# Redesigning a nanobody against RsfS

The target was the ribosomal silencing factor RsfS from a Chloroflexota bacterium.

Target sequence: MSTNSELNNSDLLLNANIDIAHNAVDILADRQVSDIVLLDLTELSAFADYFVIGTVDNIRQARAVIDSIQKNLQINGTRIRPEGDPESGWVLMDTQDGLIIHLFSLDTRYHYDLEGLWSHGKEIVRVQ

Starting nanobody, numbered sequentially along the chain: QVQLQESGGGLVQAGGSLRLSCAASGTTISNRVMGWYRQAPGKQREWVAGINSYGNTEYADFVKGRFTISRDNAKNTVFLQMNSLKPEDTAVYYCNRGLYGGKGSDGPWGKGTQVTVSS

Here is the predicted structure of the unmutated complex.
């Protein structure tokens, strides 16, 4: 590989993508989200680069996480638009930069089993 | 203002080929999930192909094996190589950011590029 002085802008932006994914893990962990997983889908999906998946215990926690994600991961005026709602047990946040954040209740997480669906994806991080 | 400009369409006989380009201005698309979509008269816009930031691709069944999506991050551009074209491929073709689930972003959409395939 060439020296760091030869990296182009697209390589720097892709490095920022994984950094954003790690920041999301940290935000979830700071909010006591359980069983946080960062999955690498870069070789498996055309719809996403990374998933961050975590379990929330209640609606209040889910809303606090949503607020923290919107405050700390929104860049350049682009708003992260949550889909679903905490009452349904599944909130999806698409950052539009290839990272998808999934917040589940425990029952809903077990039911949909996104980790099983994407079992060929590399698990980069798991935080209990 | 963010704008997406599609080009490369035209009139072609069945069995022919075209290469579409999607260039963005006012934003960088090299670190984004992107897709190609098409809309025929009287039909809803439909997803054709997608590519993640790292170059991994997927295709709608009706184009699999005939179309190839690619990207050149240095040029901030996404391409659609269309081979073995059929009259049913006639449509306006659009690029946009790909959202999870194969949806395009709510906007902005470009004007698209017309592809017309004659018998």
């Amino acid at each position: 590989m060439s020296t760091n002085s030869e990296l182009n802008n697209s390589d720097l932006l892709l490095n920022a993508n994984i950094d954003i994914a790690h920041n999301a893990v940290d935000i979830l962990a700071d909010r006591q989200v359980s069983d946080i997983v960062l999955l690498d889908l870069t070789e498996l999906s055309a719809f996403a680069d990374y998933f961050v998946i975590g379990t929330v215990d209640n609606i209040r926690q889910a809303r606090a996480v949503i607020d923290s994600i919107q405050k700390n991961l929104q860049i350049n005026g682009t708003r992260i638009r949550p889909e679903g709602d905490p009452e349904s047990g599944w909130v999806l946040m698409d950052t539009q930069d290839g990272l998808i954040i999934h917040l589940f209740s425990l029952d809903t997480r077990y039911h949909y089993d996104l980790e099983g669906l994407w079992s060929h994806g590399k698990e980069i991080v798991r935080v209990q | 203002q963010v704008q997406l400009q599609e080009s490369g369409g035209g009139l072609v006989q069945a069995g022919g080929s075209l290469r579409l380009s999607c260039a963005a201005s006012g934003t960088t698309i090299s670190n984004r999930v992107m897709g190609w979509y098409r809309q025929a008269p009287g039909k809803q816009r439909e997803w054709v192909a997608g590519i993640n930031s790292y170059g991994n691709t997927e295709y709608a069944d009706f184009v699999k094996g005939r179309f190839t999506i690619s990207r050149d991050n240095a040029k901030n551009t996404v391409f659609l190589q269309m081979n073995s074209l059929k009259p049913e491929d006639t449509a306006v073709y659009y690029c946009n950011r790909g959202l999870y689930g194969g949806k395009g972003s709510d906007g902005p959409w470009g004007k698209g590029t017309q592809v017309t395939v004659s018998s």

Nothing here was measured: every structure and outcome came from a computational prediction.

## Variant 1

Swapping the nanobody's Thr28 to Leu, Asn56 to Phe and Tyr100 to Leu shifted predicted binding favorably.

In CDR2, Asn56 had rested against target Glu43 and Ser45, hydrogen-bonding to the latter's backbone. Phe gave up that bond but also covered target Leu44. In CDR1, position 28 left target Leu13 and only grazed Asn76. In CDR3, Leu100 kept target Ile100 but lost the tyrosine's contacts with Phe51, Leu92 and Asp94. The broader packing at 56 may have outweighed these losses, though no swap was tested alone. This variant became the parent, the design on which further swaps were made.

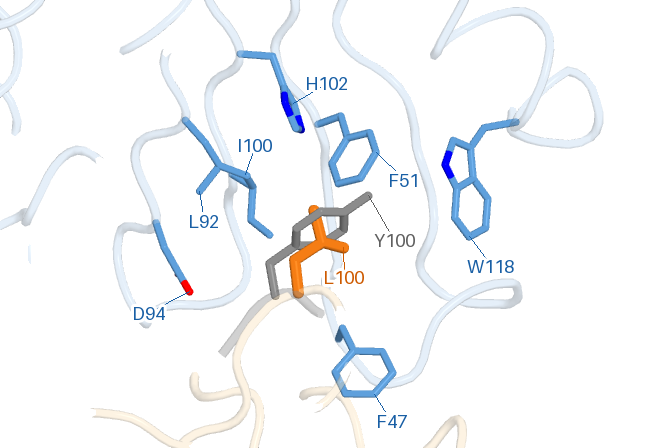
Tyr100 to Leu near target Phe51, Leu92, Asp94 and Ile100, with the old side chain gray, the new one orange and target residues blue. In every panel, a dashed line is a polar contact in that particular model; the text goes by what most predictions agree on, which may be fewer bonds.

## Variant 2

With Glu58 to Ile and Gly107 to Tyr, the nanobody was expected to grip far more loosely than the parent.

No reliable pose emerged. Glu58 in CDR2 had packed against target Ala46 and hydrogen-bonded to its backbone, a bond that the Ile side chain cannot make. Gly107 in CDR3 had no lasting target contact, though Tyr could have altered the loop's shape. Both swaps were dropped.

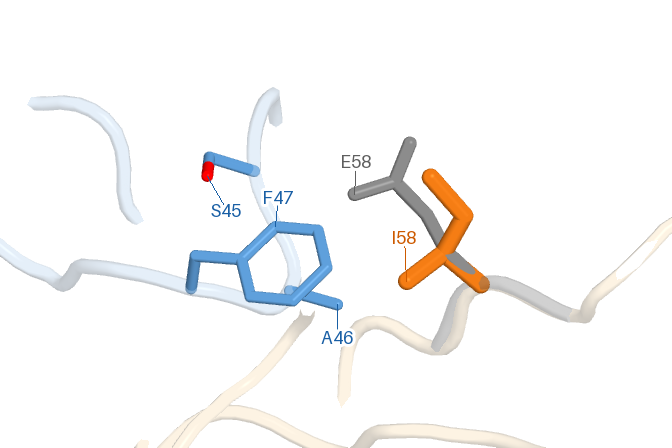
Glu58 to Ile, overlaid on the parent's pose, beside target Ser45, Ala46 and Phe47.

## Variant 3

Ser30 to Val and Asn31 to Tyr, both in CDR1, greatly weakened the predicted interaction.

Ser30 had made no consistent contact, while Asn31 lay against target Asn17 and Asp97. A bulky ring may have fitted poorly between those polar residues, but the complex was too uncertain to tell. The parent was kept.

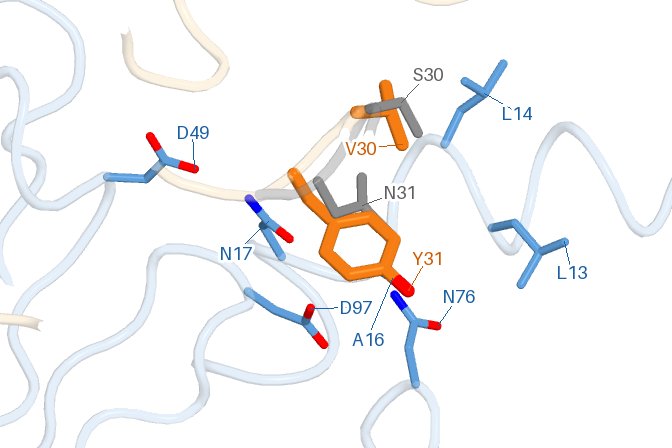
Asn31 to Tyr and Ser30 to Val, overlaid on the parent's pose, near target Leu13, Asn17 and Asp97.

## Variant 4

Placed in the parent's CDR3, Leu99 to Ile and Leu100 to Tyr moved predicted binding in a favorable direction.

Leu100 had reached only target Ile100, whereas the restored tyrosine also packed against Phe51 and Leu92. A broad aromatic ring suits such a hydrophobic patch and probably explained the gain, since position 99 merely brushed target Phe47 before and after, and lost a faint touch on Asp94. This variant became the parent.

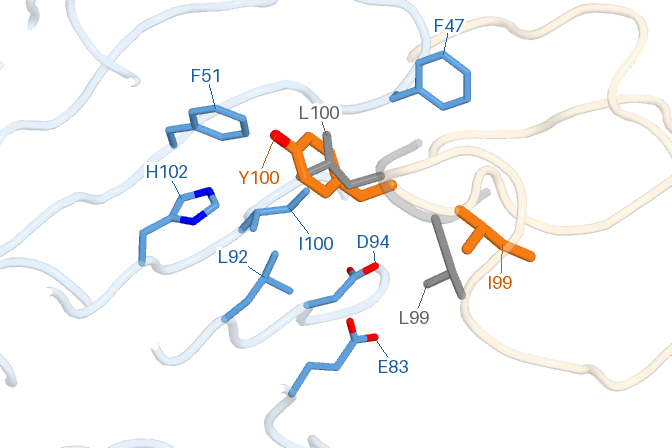
Leu100 to Tyr and Leu99 to Ile among target Phe47, Phe51, Leu92 and Ile100.

## Variant 5

Once Ser53 to Gly and Tyr54 to Val were made, the modelled grip was much looser than the parent's.

In CDR2, Ser53 had hydrogen-bonded to target Asn15 and Asp49. Tyr54 had packed against target Asn15, Thr42, Asp49 and Tyr50, also hydrogen-bonding to the last. The swaps removed both hydroxyls and the ring, which may be why no convincing pose remained. Neither was retained.

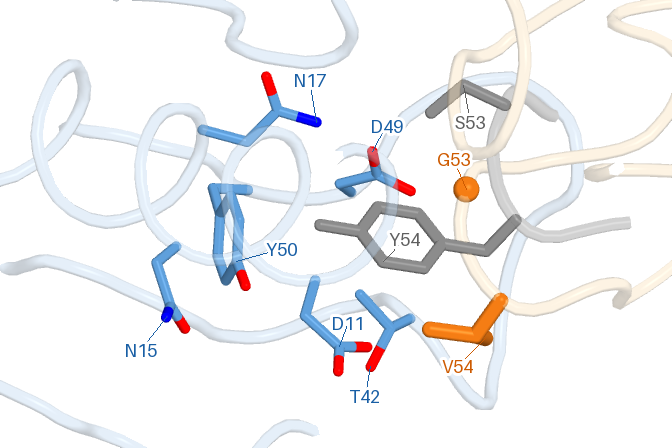
Tyr54 to Val and Ser53 to Gly near target Asn15, Thr42, Asp49 and Tyr50.

## Variant 6

The combination of Asn31 to Asp, Arg32 to Met and Glu58 to Leu sharply weakened the computed interaction.

Asn31 had hydrogen-bonded to target Asn17, and Arg32 had lightly touched target Asn76, Gln96 and Asp97. Adding a negative charge and removing a positive one plausibly made CDR1 a poor neighbor for that aspartate. Leu58 also could not keep the side-chain bond to target Ala46. The variant could not be placed with confidence and was discarded.

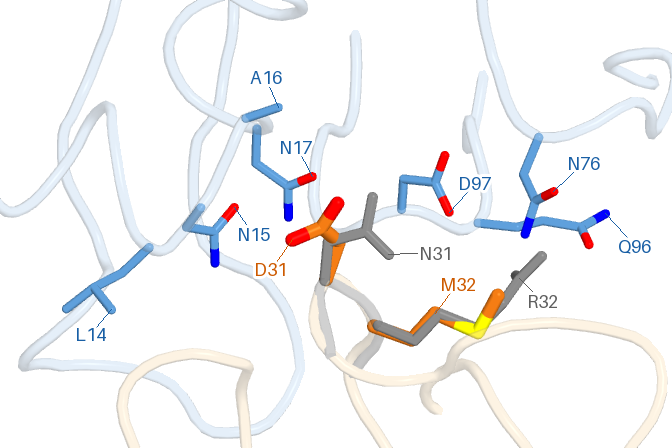
Asn31 to Asp and Arg32 to Met, overlaid on the parent's pose, near target Asn17, Gln96 and Asp97.

## Variant 7

Gly50 to Tyr and Phe56 to Tyr, introduced into CDR2, shifted predicted binding very unfavorably.

Gly50 had just grazed target Ala46, so a large ring there may have crowded the target loop. At 56, Tyr added only a hydroxyl to the ring that lay along target Glu43 to Ser45. Without a dependable pose, neither swap could be singled out, and the parent stood.

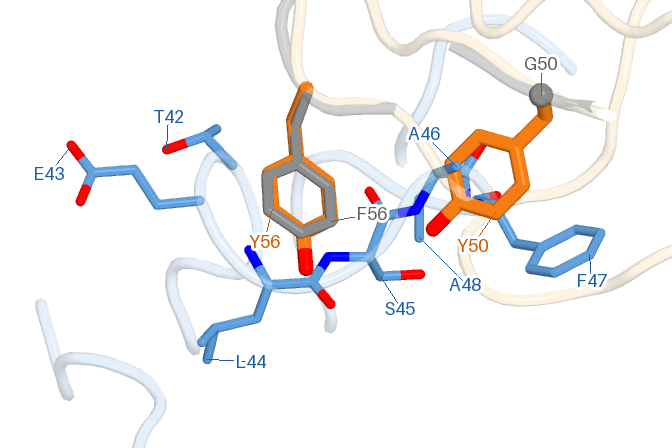
Phe56 to Tyr and Gly50 to Tyr, overlaid on the parent's pose, along target Glu43 to Phe47.

## Variant 8

Carrying Ile51 to Pro, Tyr54 to Phe and Tyr100 to Pro, the nanobody was predicted to hold on far more loosely.

Ile51 had only skimmed target Ala46, but proline could have distorted the CDR2 backbone. Phe54 lacked the hydroxyl for bonding to target Tyr50, and Pro100 lacked the ring that had covered target Phe51, Leu92 and Ile100. The pose became uncertain, and the swaps were set aside.

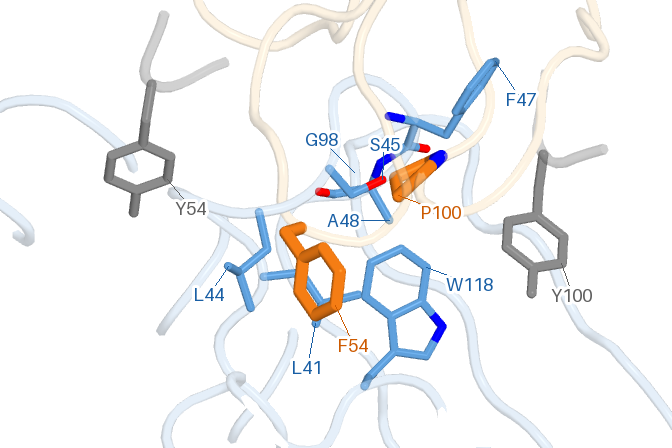
Tyr54 to Phe and Tyr100 to Pro, overlaid on the parent's pose, with target Leu44, Phe47 and Trp118.

## Variant 9

Leu28 to Val together with Asn52 to Phe left the predicted interaction much weaker.

Leu28 had hardly engaged the target. Asn52 in CDR2, however, had packed on target Ala46 and hydrogen-bonded to the backbone of Thr42 and Ser45. A small amide suits exposed backbone, and a phenyl ring cannot replace its bonds, making this the likelier reason that no trustworthy pose was found. The parent was unchanged.

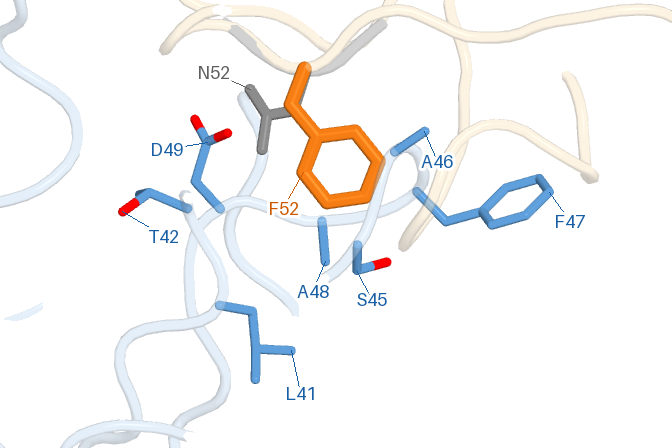
Asn52 to Phe, overlaid on the parent's pose, beside target Thr42, Ser45 and Ala46.

## Variant 10

Putting Phe56 to Asn, Ile99 to Leu and Gly104 to Ile into the parent produced a large unfavorable shift in predicted binding.

Asn56 recovered its hydrogen bond to the backbone of target Ser45 but lost Leu44. Leu99 packed more fully on target Phe47, and position 104 in CDR3 still made no stable contact. Elsewhere, nanobody Glu58 left target Ala46, and Tyr100 traded target Phe51 for Asp94. These losses apparently outweighed the gains, and the variant was dropped.

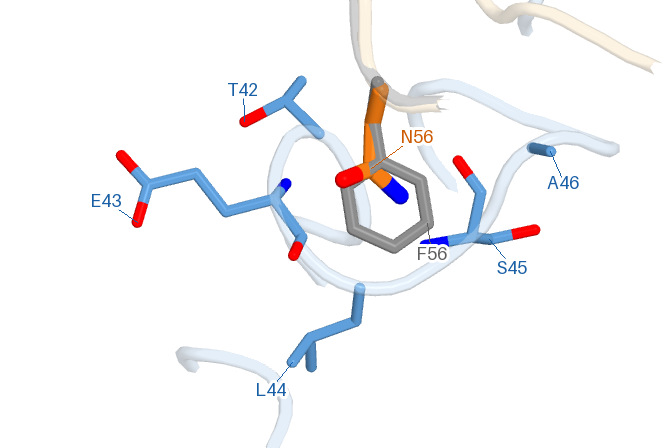
Phe56 to Asn beside target Glu43, Leu44 and Ser45.

## Variant 11

After Asn52 to Lys, Tyr54 to Trp and Tyr100 to His, the expected grip was far looser than the parent's.

Lys was probably too long to reproduce Asn52's bonds to the backbone of target Thr42 and Ser45. Trp54 was bulkier and had no hydroxyl for target Tyr50, while His100 offered a smaller, more polar ring to the target's hydrophobic patch. No clear binding mode survived, and none of the swaps was kept.

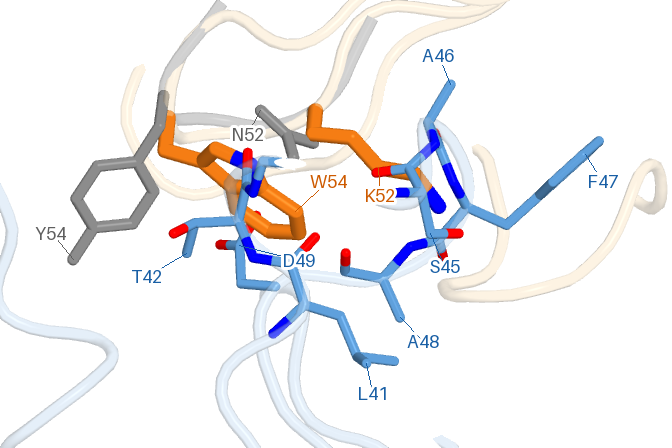
Tyr54 to Trp and Asn52 to Lys, overlaid on the parent's pose, near target Thr42, Ser45 and Asp49.

## Variant 12

The pairing of Phe56 to Asn with Glu58 to Asp substantially weakened the modelled interaction.

Asn56 touched the same target residues as Phe, Glu43 to Ser45, and added a backbone hydrogen bond. The shorter Asp58 lost its bond to target Ala46 and scarcely reached it, and nanobody Arg97 lost a salt bridge to target Asp94. As in variant 10, losing the ring at 56 coincided with losing the bond from 58, suggesting that one or both mattered. The parent stayed.

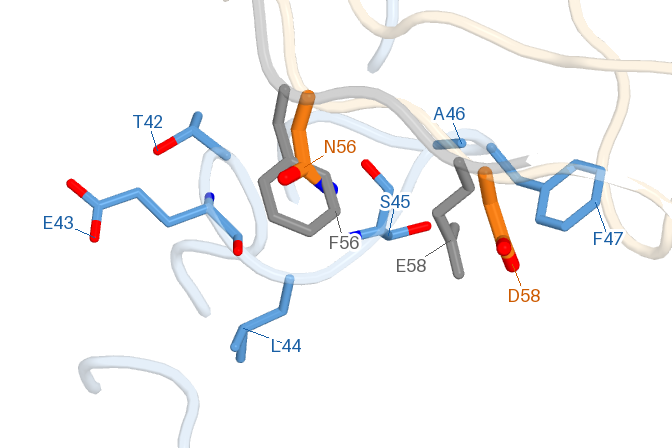
Phe56 to Asn and Glu58 to Asp along target Glu43 to Phe47.

## Variant 13

Arg32 to Gly, Val33 to Phe and Phe56 to Tyr turned predicted binding strongly for the worse.

Val33 in CDR1 had packed against target Phe47 and Ala48, where a ring may have been too large. Gly32 removed the positive charge near target Asp97. Tyr56 again came with other swaps and no credible pose, so its own effect on the contact with target Glu43 to Ser45 stayed unknown. The variant was discarded.

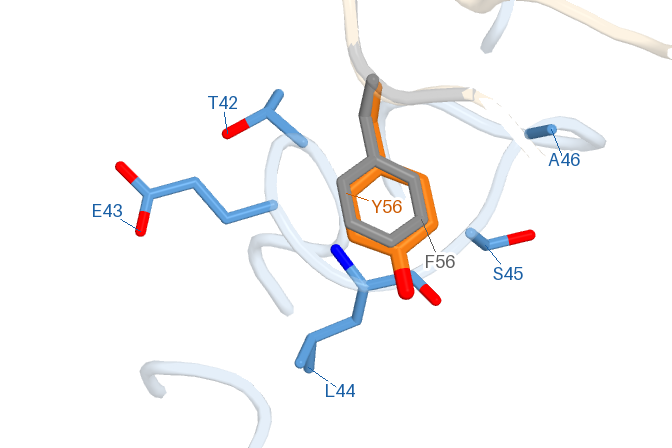
Phe56 to Tyr, overlaid on the parent's pose, beside target Glu43, Leu44 and Ser45.

## Variant 14

With Gly50 to Arg and Ser53 to Gly, the nanobody was computed to grip much more loosely.

Arg, like Tyr before it, put a large side chain where glycine had sat close to target Ala46. Gly53 removed the hydroxyl that bonded to target Asn15 and Asp49. Either could account for the ill-defined complex, and the parent was retained.

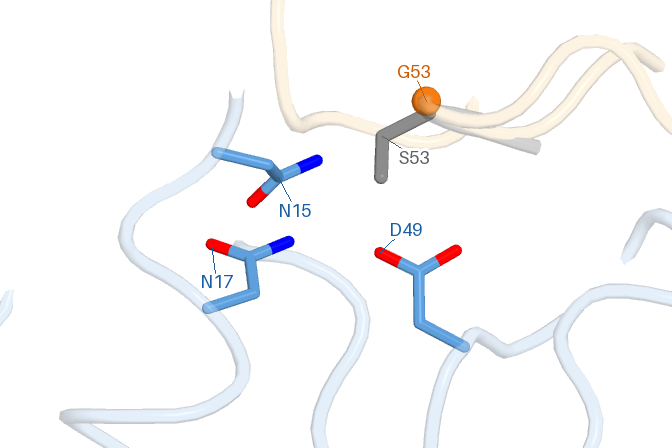
Ser53 to Gly, overlaid on the parent's pose, near target Asn15, Asn17 and Asp49.

## Variant 15

Tyr54 to Arg and Glu58 to Phe weakened the predicted interaction by a wide margin.

Arg might in principle have paired with target Asp49, but it replaced a ring that packed there and against Thr42 and Tyr50. Phe58 could not supply the side-chain bond to target Ala46. The prediction settled on no firm pose, and both swaps were dropped.

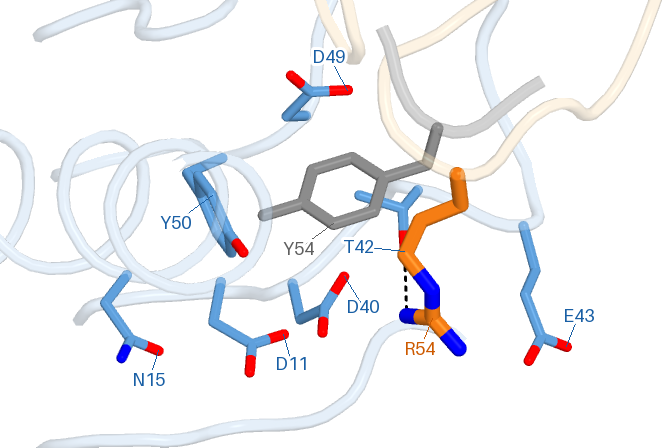
Tyr54 to Arg near target Thr42, Asp49 and Tyr50.

## Variant 16

Arg32 to Lys and Ile99 to Arg, when placed in the parent, shifted predicted binding favorably.

Arg32 had only brushed the target, whereas Lys32 formed a salt bridge with target Asp97 and hydrogen-bonded to the backbone of Gln96. Position 99 exchanged a glancing touch on target Phe47 for a salt bridge with Glu83. Nanobody Arg97 lost its bridge to target Asp94, but the new pairings with acidic residues seem to have more than compensated. Their separate contributions were unknown. This variant became the parent.

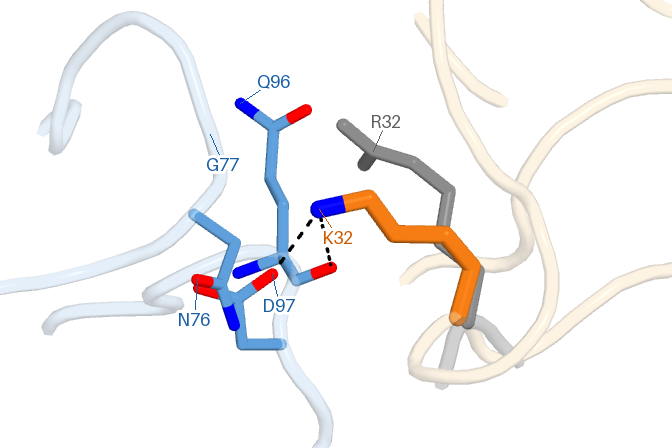
Arg32 to Lys near target Asn76, Gln96 and Asp97.

## Variant 17

Once Val33 to Phe, Tyr54 to Arg and Gly102 to Arg were made, the predicted grip was far looser.

Val33 had packed on target Phe47, and Gly102 in CDR3 had grazed it, so enlarging both may have crowded that ring. Arg54 again displaced the tyrosine that bonded to target Tyr50. No reliable pose was obtained, and the parent stood.

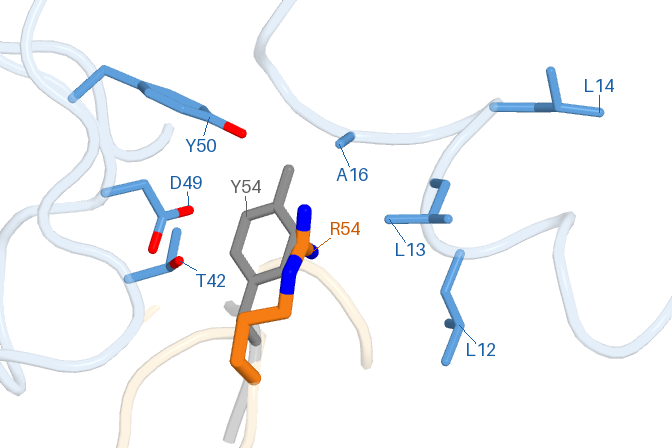
Tyr54 to Arg with target Thr42, Asp49 and Tyr50.

## Variant 18

Asn31 to Met, Ser53 to Trp and Arg97 to Leu greatly weakened the expected interaction.

All had been hydrogen-bonding positions: Asn31 to target Asn17 and Asp97, Ser53 to target Asn17 and Asp49, and Arg97 in CDR3 to target Gln96. Hydrophobic replacements probably left several of those partners unsatisfied. The placement on the target became uncertain, and the swaps were dropped.

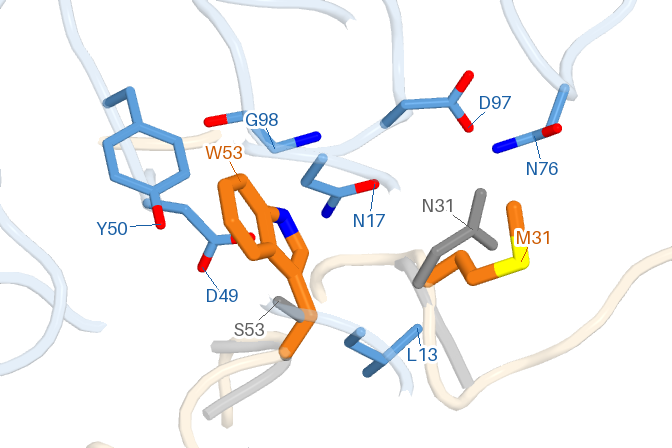
Asn31 to Met and Ser53 to Trp, overlaid on the parent's pose, near target Asn17, Asp49 and Asp97.

## The final design

Variant 16 was the best overall, with a confidently modelled interface and far better predicted binding than the start. It carried Thr28 to Leu, Arg32 to Lys, Asn56 to Phe and Leu99 to Arg, with Tyr100 restored.

Final sequence: QVQLQESGGGLVQAGGSLRLSCAASGTLISNKVMGWYRQAPGKQREWVAGINSYGFTEYADFVKGRFTISRDNAKNTVFLQMNSLKPEDTAVYYCNRGRYGGKGSDGPWGKGTQVTVSS

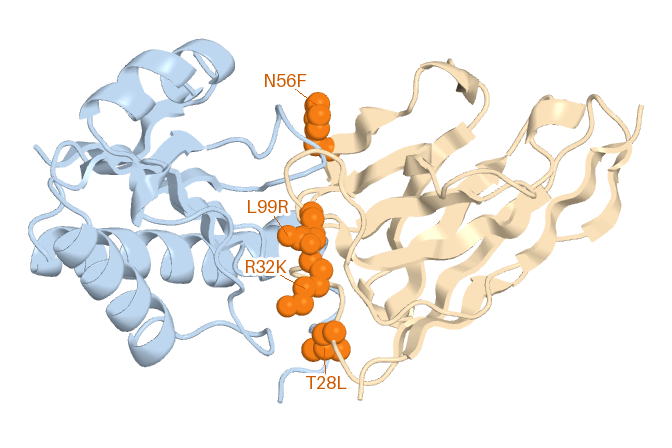
The final complex, with the target pale blue, the nanobody pale orange and side chains that differ from the start as orange spheres.

## What this target wants

Every variant combined swaps, so these preferences were inferred. The predictions favored a CDR2 closely fitted to the target loop from Thr42 to Asp49 and the adjoining Tyr50. That meant small polar side chains at nanobody positions 52 (Asn) and 53 (Ser), a hydrogen-bonding ring at 54 (Tyr), a packing ring at 56 (Phe), and Glu at 58, long enough to reach the target backbone.

Elsewhere, they favored Tyr100 against target Phe51, Leu92 and Ile100, and a compact Val33 alongside framework Trp47 against target Phe47. The target's polar and acidic residues were best met by Asn31 and Lys32 at Asp97, Arg97 at Gln96, Arg99 at Glu83, and Asp106 at the basic Arg81.

They disfavored variants that added bulk at nanobody positions 33, 50 or 52, replaced Tyr54 or Glu58, or exchanged the hydrogen-bonding side chains at 31, 52 and 53 for hydrophobic ones.